Biochemist: The target is an F420-dependent protein from Actinomycetota: MTDPADRFASAKVASLATTIPDGPPHVVPIVFAVAESILYTAVDGKPKSGRRLRRLANIEANPRVSILVDHYDDDWSQLWWVRADGIATIHDNDSPAERGYELLRAKYPQYESVSLDGPVIVVDIDQWTAWGV

The starting design is an 85-residue minibinder: GLVAMLERFLPDVRNDPELRDLYRQDARTLRRMARVQARLEAAAAAGDDANEEQVNDDIEEFWDLFAIFIKLYDQMEQIRRRRQQ

Here is the predicted structure of the unmutated complex.
Amino acid sequence: MTDPADRFASAKVASLATTIPDGPPHVVPIVFAVAESILYTAVDGKPKSGRRLRRLANIEANPRVSILVDHYDDDWSQLWWVRADGIATIHDNDSPAERGYELLRAKYPQYESVSLDGPVIVVDIDQWTAWGV
Amino acid sequence: GLVAMLERFLPDVRNDPELRDLYRQDARTLRRMARVQARLEAAAAAGDDANEEQVNDDIEEFWDLFAIFIKLYDQMEQIRRRRQQ
């Protein structure tokens, strides 16, 4: 059996769930890196307004997040998913943000072509849940 | 860039319908990203005249599309790796 945390960390895309205050759930795809049960994901594009991106505003209001990696195959004996649950914080111009950039650049060569200098969501994962092969 | 990364699959697309379908989806995603980026560049040039709500929506759309591009790219990499074994 593959270790769930390693299986999660090896995936290229996950789904991030955040809570809209008094509203519906918010779910978006993310690219991410994991080291030692800490997840890093960045939102680039330096917003200059006082209006926050939805995922950032949601985390500021409620830092509990869930992140899902799933694997679909038409051979259903190959299905699996892993969910990470934890507490998110938002970092900019600090050591956790720089760590996030380092890990993301190492995982995604696409960041050679796309800027990576905006806020980093850092999730301290406190629970792993897994199902499947 | 991203265009060049996607175009690395062109030699393989010719003879593989599954890879060709993913390539077309990913190329469409990349074209959508380019249109969003152009709007963001125009907004940056407009400075204080830019619609801030639209700018934030475009930033979110760009990063959603980026994740989709990477998902499709990874699926194509897995298919290519399988066929080269």

Where do they meet?

Structural biologist: Binder helix 3, helped by helix 1, lies across target Lys12 and Val13, the Pro29–Val31 stretch, a largely basic segment from Val43 to Arg55, and Tyr108–Val114. All structures and binding changes here are computed, not measured. Each variant is compared with the parent, the best design so far.

Biochemist: In helix 3, Glu52 rests against target Ser49, and Lys71 against target Val13. What's the likely effect of Glu52→Pro with Lys71→Glu?

Structural biologist: Likely a large loss in binding, with no reliable placement on the target. Proline may disrupt the helix, but the charge reversal could also be responsible.

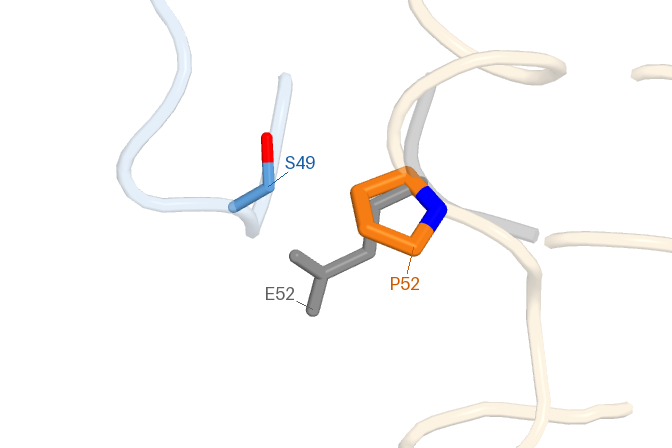
Glu52→Pro near target Ser49, overlaid on the parent's pose, with the old side chain gray, the new one orange and the target blue. Only one of the repeated predictions is pictured each time, with dashes for its possible hydrogen bonds; the text goes by what most predictions agree on, which may be fewer bonds.

Biochemist: Binder Ala67 sits against target Pro29 and Ile30. Will the target be bound less tightly after Ala67→Ser?

Structural biologist: No, about equally tightly in the prediction. Serine keeps those contacts and hydrogen-bonds to the backbone of target Pro29 and Val31, perhaps just repaying the cost of burying its hydroxyl.

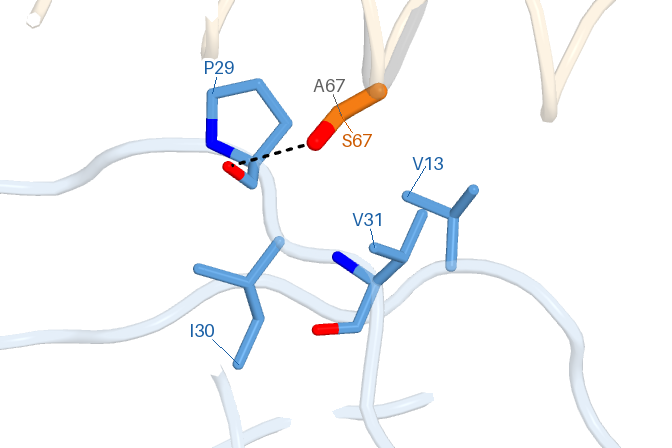
Ala67→Ser with target Val13, Pro29, Ile30 and Val31.

Biochemist: Would Glu52→Arg with Ala67→Arg, again by target Ser49 and Pro29–Ile30, make the binder better?

Structural biologist: Probably not; it looks far worse, and no dependable complex emerges. Arginine may be too big at 67, or added positive charge may repel this basic site.

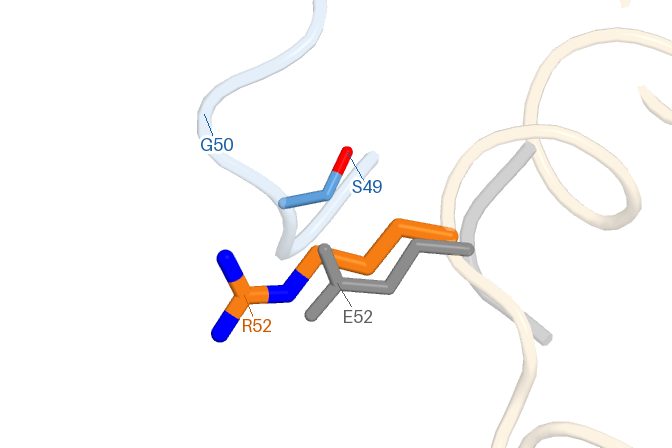
Glu52→Arg overlaid on the parent's pose, by target Ser49 and Gly50.

Biochemist: Binder Glu60 contacts target Leu53 and Arg54, hydrogen-bonding to the latter's backbone. Is Glu60→Ala an improvement or a regression?

Structural biologist: A large predicted regression. Alanine only grazes target Leu53 and Arg55. Glutamate's reach and hydrogen-bonding carboxylate apparently anchor this part of the helix.

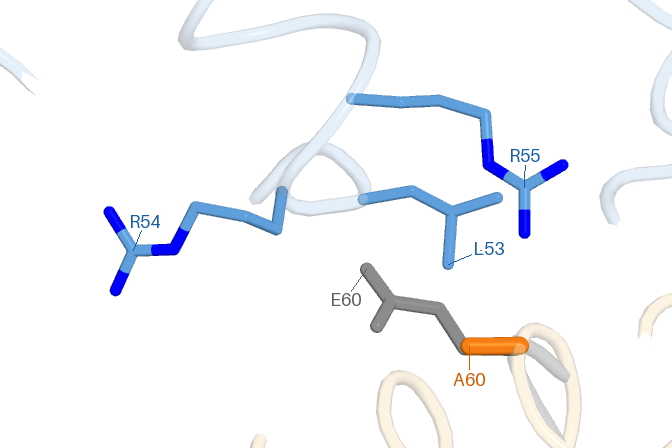
Glu60→Ala with target Leu53, Arg54 and Arg55.

Biochemist: What should Glu52→Ile do on its own, beside target Ser49?

Structural biologist: Likely nothing much to binding. Isoleucine meets target Arg51 instead, and binder Glu53 gains a salt bridge to that arginine. Glutamate seems dispensable at 52.

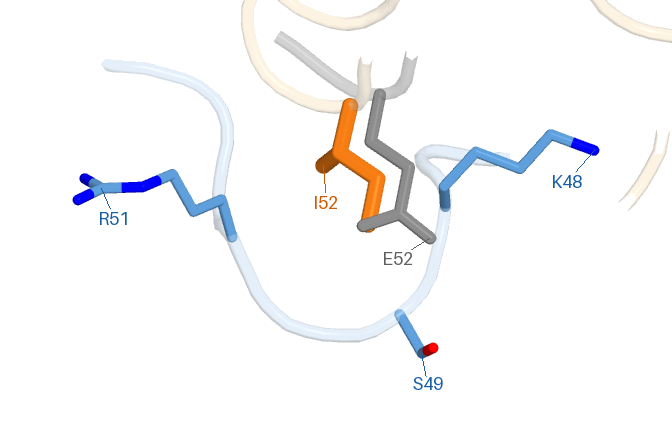
Glu52→Ile with target Lys48, Ser49 and Arg51.

Biochemist: Binder Asn56 lies against target Arg51 and Leu53. Does Asn56→Asp loosen binding?

Structural biologist: No, the model has it tighter, and this becomes the parent. Aspartate contacts target Pro47. That shift hardly explains the gain, but a negative charge plausibly suits a loop rich in lysine and arginine.

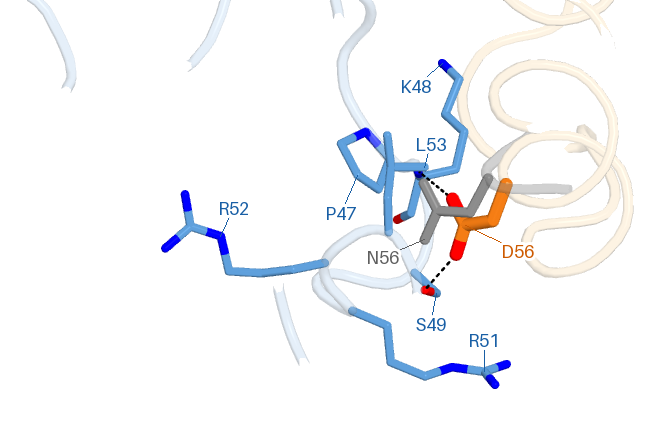
Asn56→Asp beside the target loop from Pro47 to Leu53.

Biochemist: Binder Glu52 now touches target Lys48 and Ser49, while Ile70 meets target Val31, Tyr108 and Gln110. Would Glu52→Ala with Ile70→Val make a better binder?

Structural biologist: Probably, yes, and both are carried forward. The old contacts remain, Val70 adds target Val13, and binder Ala50, Ile59 and Phe69 pick up target Lys48, Lys46 and Gln110, respectively. Smaller side chains may let the helix settle better, though neither substitution can be credited alone.

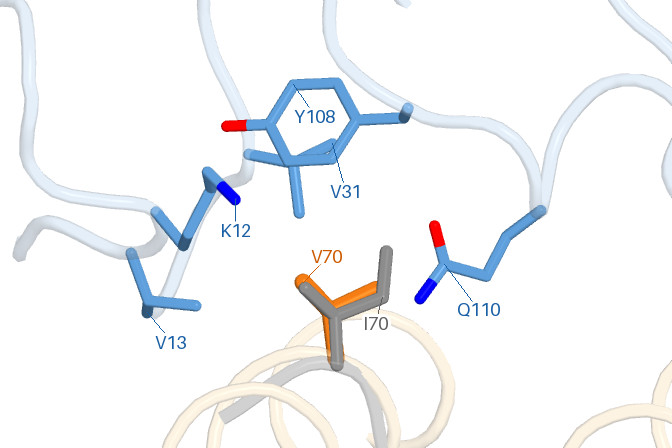
Ile70→Val among target Val13, Val31, Tyr108 and Gln110.

Biochemist: Binder Glu60 now also forms a salt bridge with target Arg55, and Asp74 forms one with target Lys12. How does Glu60→Val with Asp74→Glu compare with the parent?

Structural biologist: It is a severe regression in the model, which finds no convincing binding arrangement. The earlier alanine result makes losing Glu60 the likelier cause, although the change at 74 may contribute.

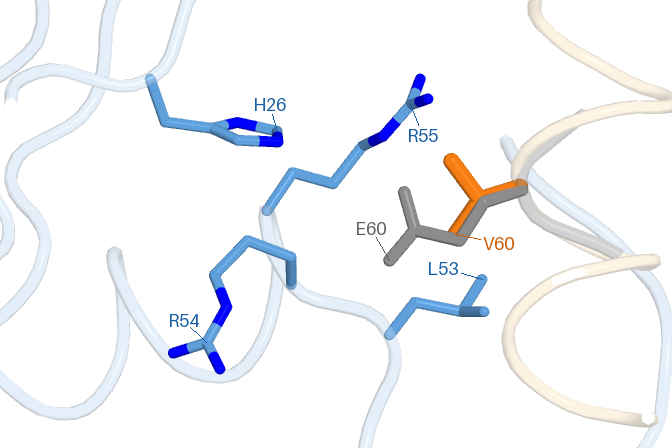
Glu60→Val overlaid on the parent's pose, near target Leu53, Arg54 and Arg55.

Biochemist: Ala50, in a binder loop, touches target Lys48. What's the likely effect of Ala50→Val?

Structural biologist: Likely no real change. Valine keeps the contact, while the backbone of binder Gly47 loses a hydrogen bond to that lysine. Extra bulk seems to buy nothing here.

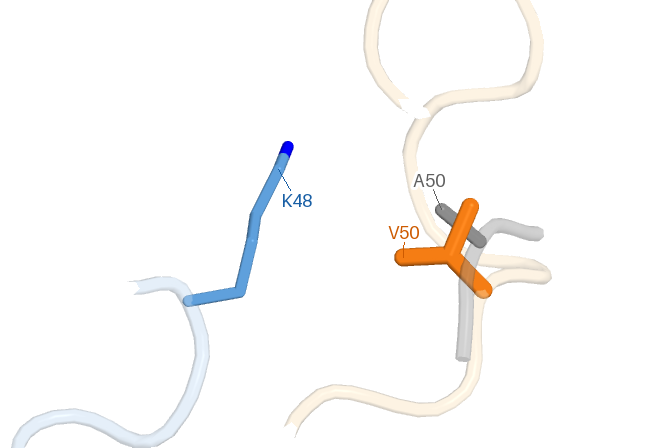
Ala50→Val with target Lys48.

Biochemist: Binder Ile59 nestles against target Gly45, Lys46 and Leu53. Will the target be held less tightly after Ile59→Tyr?

Structural biologist: Yes, much less tightly, by prediction. Tyrosine merely brushes those residues and target Asp44, and binder Ala52, Val55 and Asp56 lose interactions with target Lys48. The ring probably fits poorly and pushes the loop away.

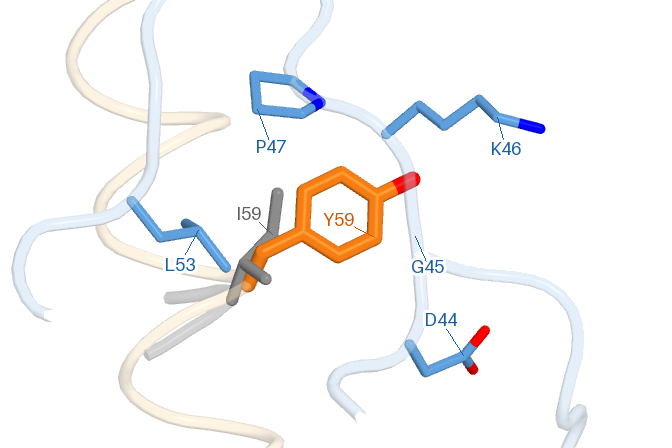
Ile59→Tyr with target Asp44 through Pro47 and Leu53.

Biochemist: Binder Trp63 covers target Val43, Asp44 and Val114, with a hydrogen bond to the Asp44 backbone. Would Trp63→Thr make the binder better?

Structural biologist: Probably, yes; it becomes the parent. Threonine preserves the contact and hydrogen bond with target Asp44, and binder Phe62 now meets that residue too. Some contacts disappear, including binder Asp74's salt bridge with target Lys12. My inference is that threonine supplies the hydrogen bond with less crowding.

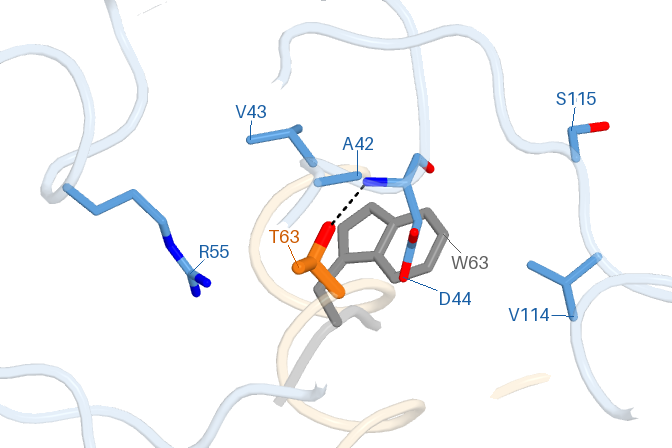
Trp63→Thr with target Val43, Asp44 and Val114.

Biochemist: Binder Asp74 still touches target Lys12. Is Asp74→Tyr a step forward or back?

Structural biologist: Neither; predicted binding is on par. Tyrosine retains target Lys12 and reaches Gln110, which binder Phe69 stops touching, so the changes may cancel.

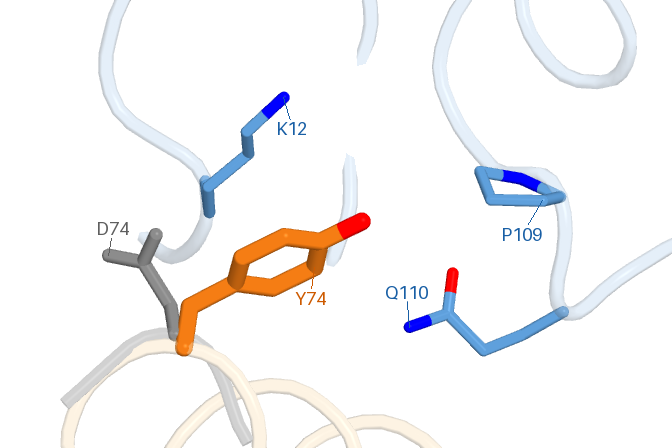
Asp74→Tyr with target Lys12, Pro109 and Gln110.

Biochemist: Binder Asp56 now contacts target Pro47 and Leu53, hydrogen-bonding to Ser49 and the Lys48–Ser49 backbone. Thr63 bonds to target Asp44. What do you expect from Asp56→Asn with Thr63→Asn?

Structural biologist: Likely a loss in binding. Asn56 bonds to the backbone of target Lys48 and Arg51 but gives up Ser49. Asn63 keeps the Asp44 bond and adds target Val43. Losing the charge at 56 would fit aspartate's earlier advantage, though either substitution could be at fault.

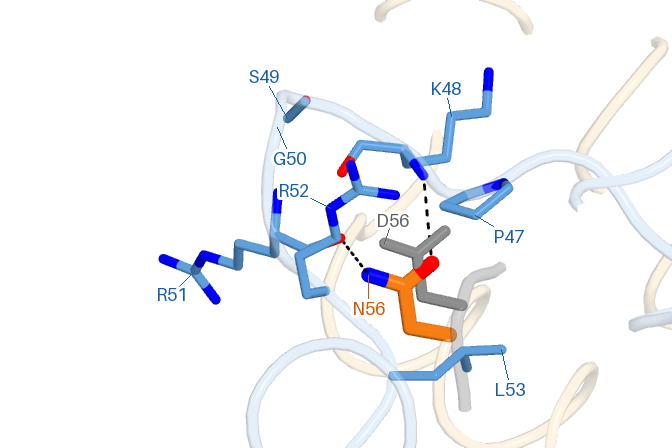
Asp56→Asn beside the target loop from Pro47 to Leu53.

Biochemist: Binder loop residue Asp49 has no lasting target contact, and Phe62 in helix 3 lies on target Asp44 and Val114. Does Asp49→Ala with Phe62→Tyr weaken binding?

Structural biologist: No, computed binding is about equal. Ala49 stays clear and Tyr62 keeps the same partners, so its hydroxyl seems tolerated without being useful.

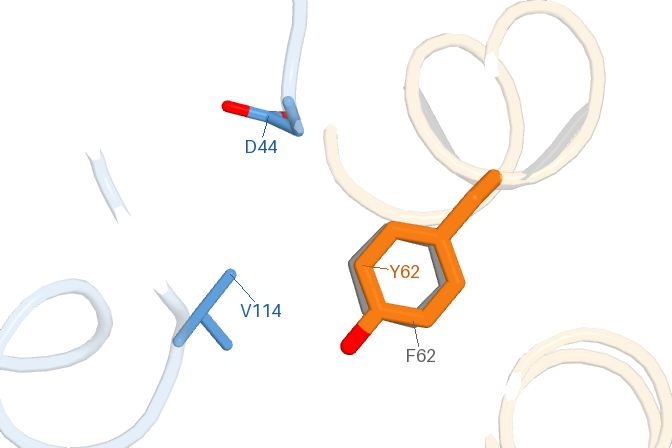
Phe62→Tyr with target Asp44 and Val114.

Biochemist: Binder Ala52 touches target Lys48, while Ile79, late in helix 3, makes no consistent contact. Would Ala52→Glu with Ile79→Leu help?

Structural biologist: Probably not; it looks unchanged, as do their contacts. That hints that Val70 mattered more than Ala52 in their joint gain, but the surrounding sequence differs now.

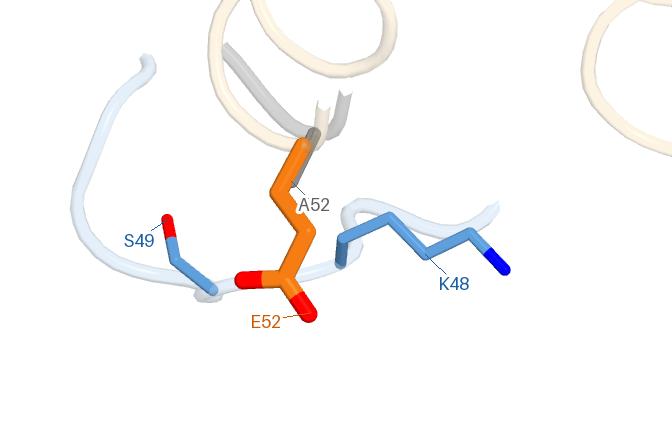
Ala52→Glu with target Lys48 and Ser49.

Biochemist: And is Ala52→Asp, against the same lysine, an improvement or a regression?

Structural biologist: Neither; it is modelled as level with the parent. Aspartate touches target Lys48 and Ser49 without forming a salt bridge, which may be why its charge adds little.

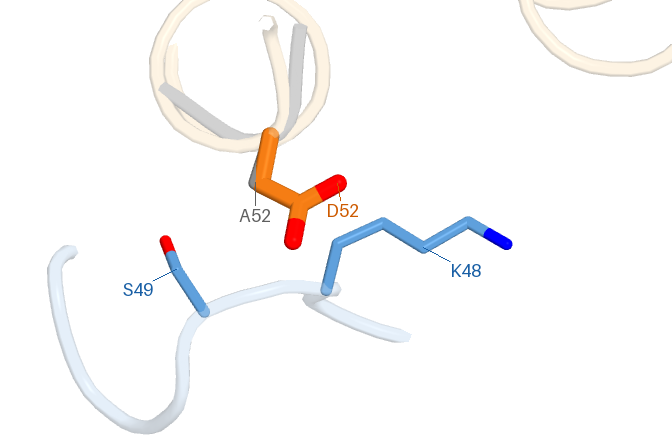
Ala52→Asp with target Lys48 and Ser49.

Biochemist: Binder Phe66 sits among target Val31, Gln110, Tyr111 and Val114. What's the likely effect of Phe66→Trp?

Structural biologist: Likely a large loss in binding. Tryptophan gains a hydrogen bond to target Tyr111 but leaves Val31. Binder Met5 loses target Pro109, and binder Phe69 and Val70 lose Gln110. The larger ring probably wedges the surfaces apart.

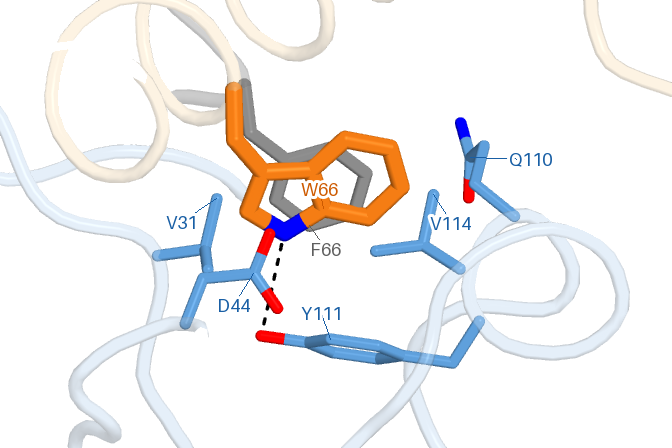
Phe66→Trp with target Val31, Gln110, Tyr111 and Val114.

Biochemist: Binder Asp74 remains against target Lys12. Will binding be less tight after Asp74→Leu?

Structural biologist: Yes, less tight in the prediction. Leucine keeps Lys12, but binder Met5 and Phe69 lose target Pro109 and Gln110. Lost charge alone can't explain it, since tyrosine is tolerated; perhaps leucine lacks tyrosine's compensating reach to Gln110.

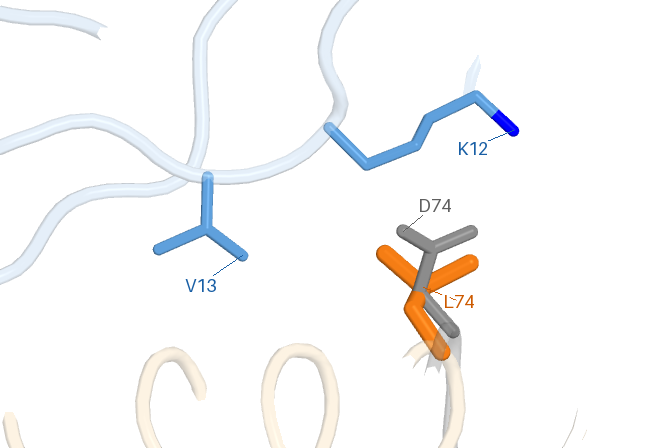
Asp74→Leu with target Lys12 and Val13.

Biochemist: Which design comes out best overall?

Structural biologist: The one carrying Glu52→Ala, Asn56→Asp, Trp63→Thr and Ile70→Val. It has a confidently modelled interface and is predicted to bind far better than the start: GLVAMLERFLPDVRNDPELRDLYRQDARTLRRMARVQARLEAAAAAGDDANAEQVDDDIEEFTDLFAIFVKLYDQMEQIRRRRQQ

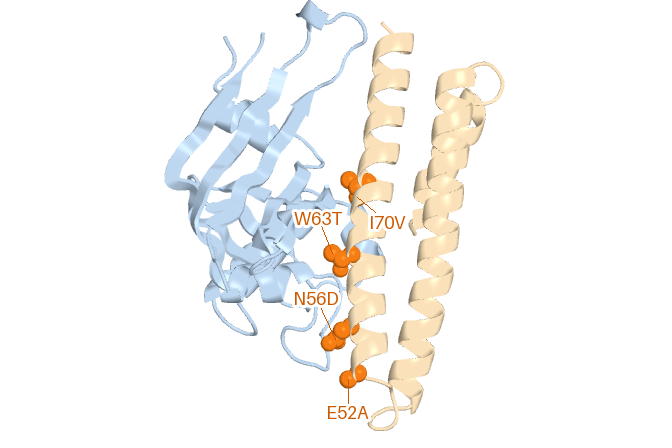
The final complex, with the target pale blue, the binder pale orange and side chains that differ from the start as orange spheres.

Biochemist: So what does this target want from a binder?

Structural biologist: The predictions favor a helix with acidic side chains facing the basic segment. Binder Asp56 hydrogen-bonds to target Lys48 and Ser49, and Glu60 to the Arg54 backbone. Binder Asp57 and Asp64, never varied, form salt bridges with target Arg52 and Arg55.

Elsewhere they favor fit over bulk: isoleucine at binder position 59 against target Gly45–Pro47, a small hydrogen-bonding threonine at 63 by Asp44, and phenylalanine at 66 between Val31 and Tyr111. Alanine or serine suits 67, and valine fits at 70 beside target Val13 and Tyr108. Binder Leu2 and Met5 add contacts around target Gln110, while positions 50 and 52 tolerate modest changes.

The predictions argue against removing Glu60, enlarging 59 or 66 to tyrosine or tryptophan respectively, and placing leucine at 74. Proline or arginine at 52, arginine at 67 and glutamate at 71 are also suspect, though each appears only in a paired substitution.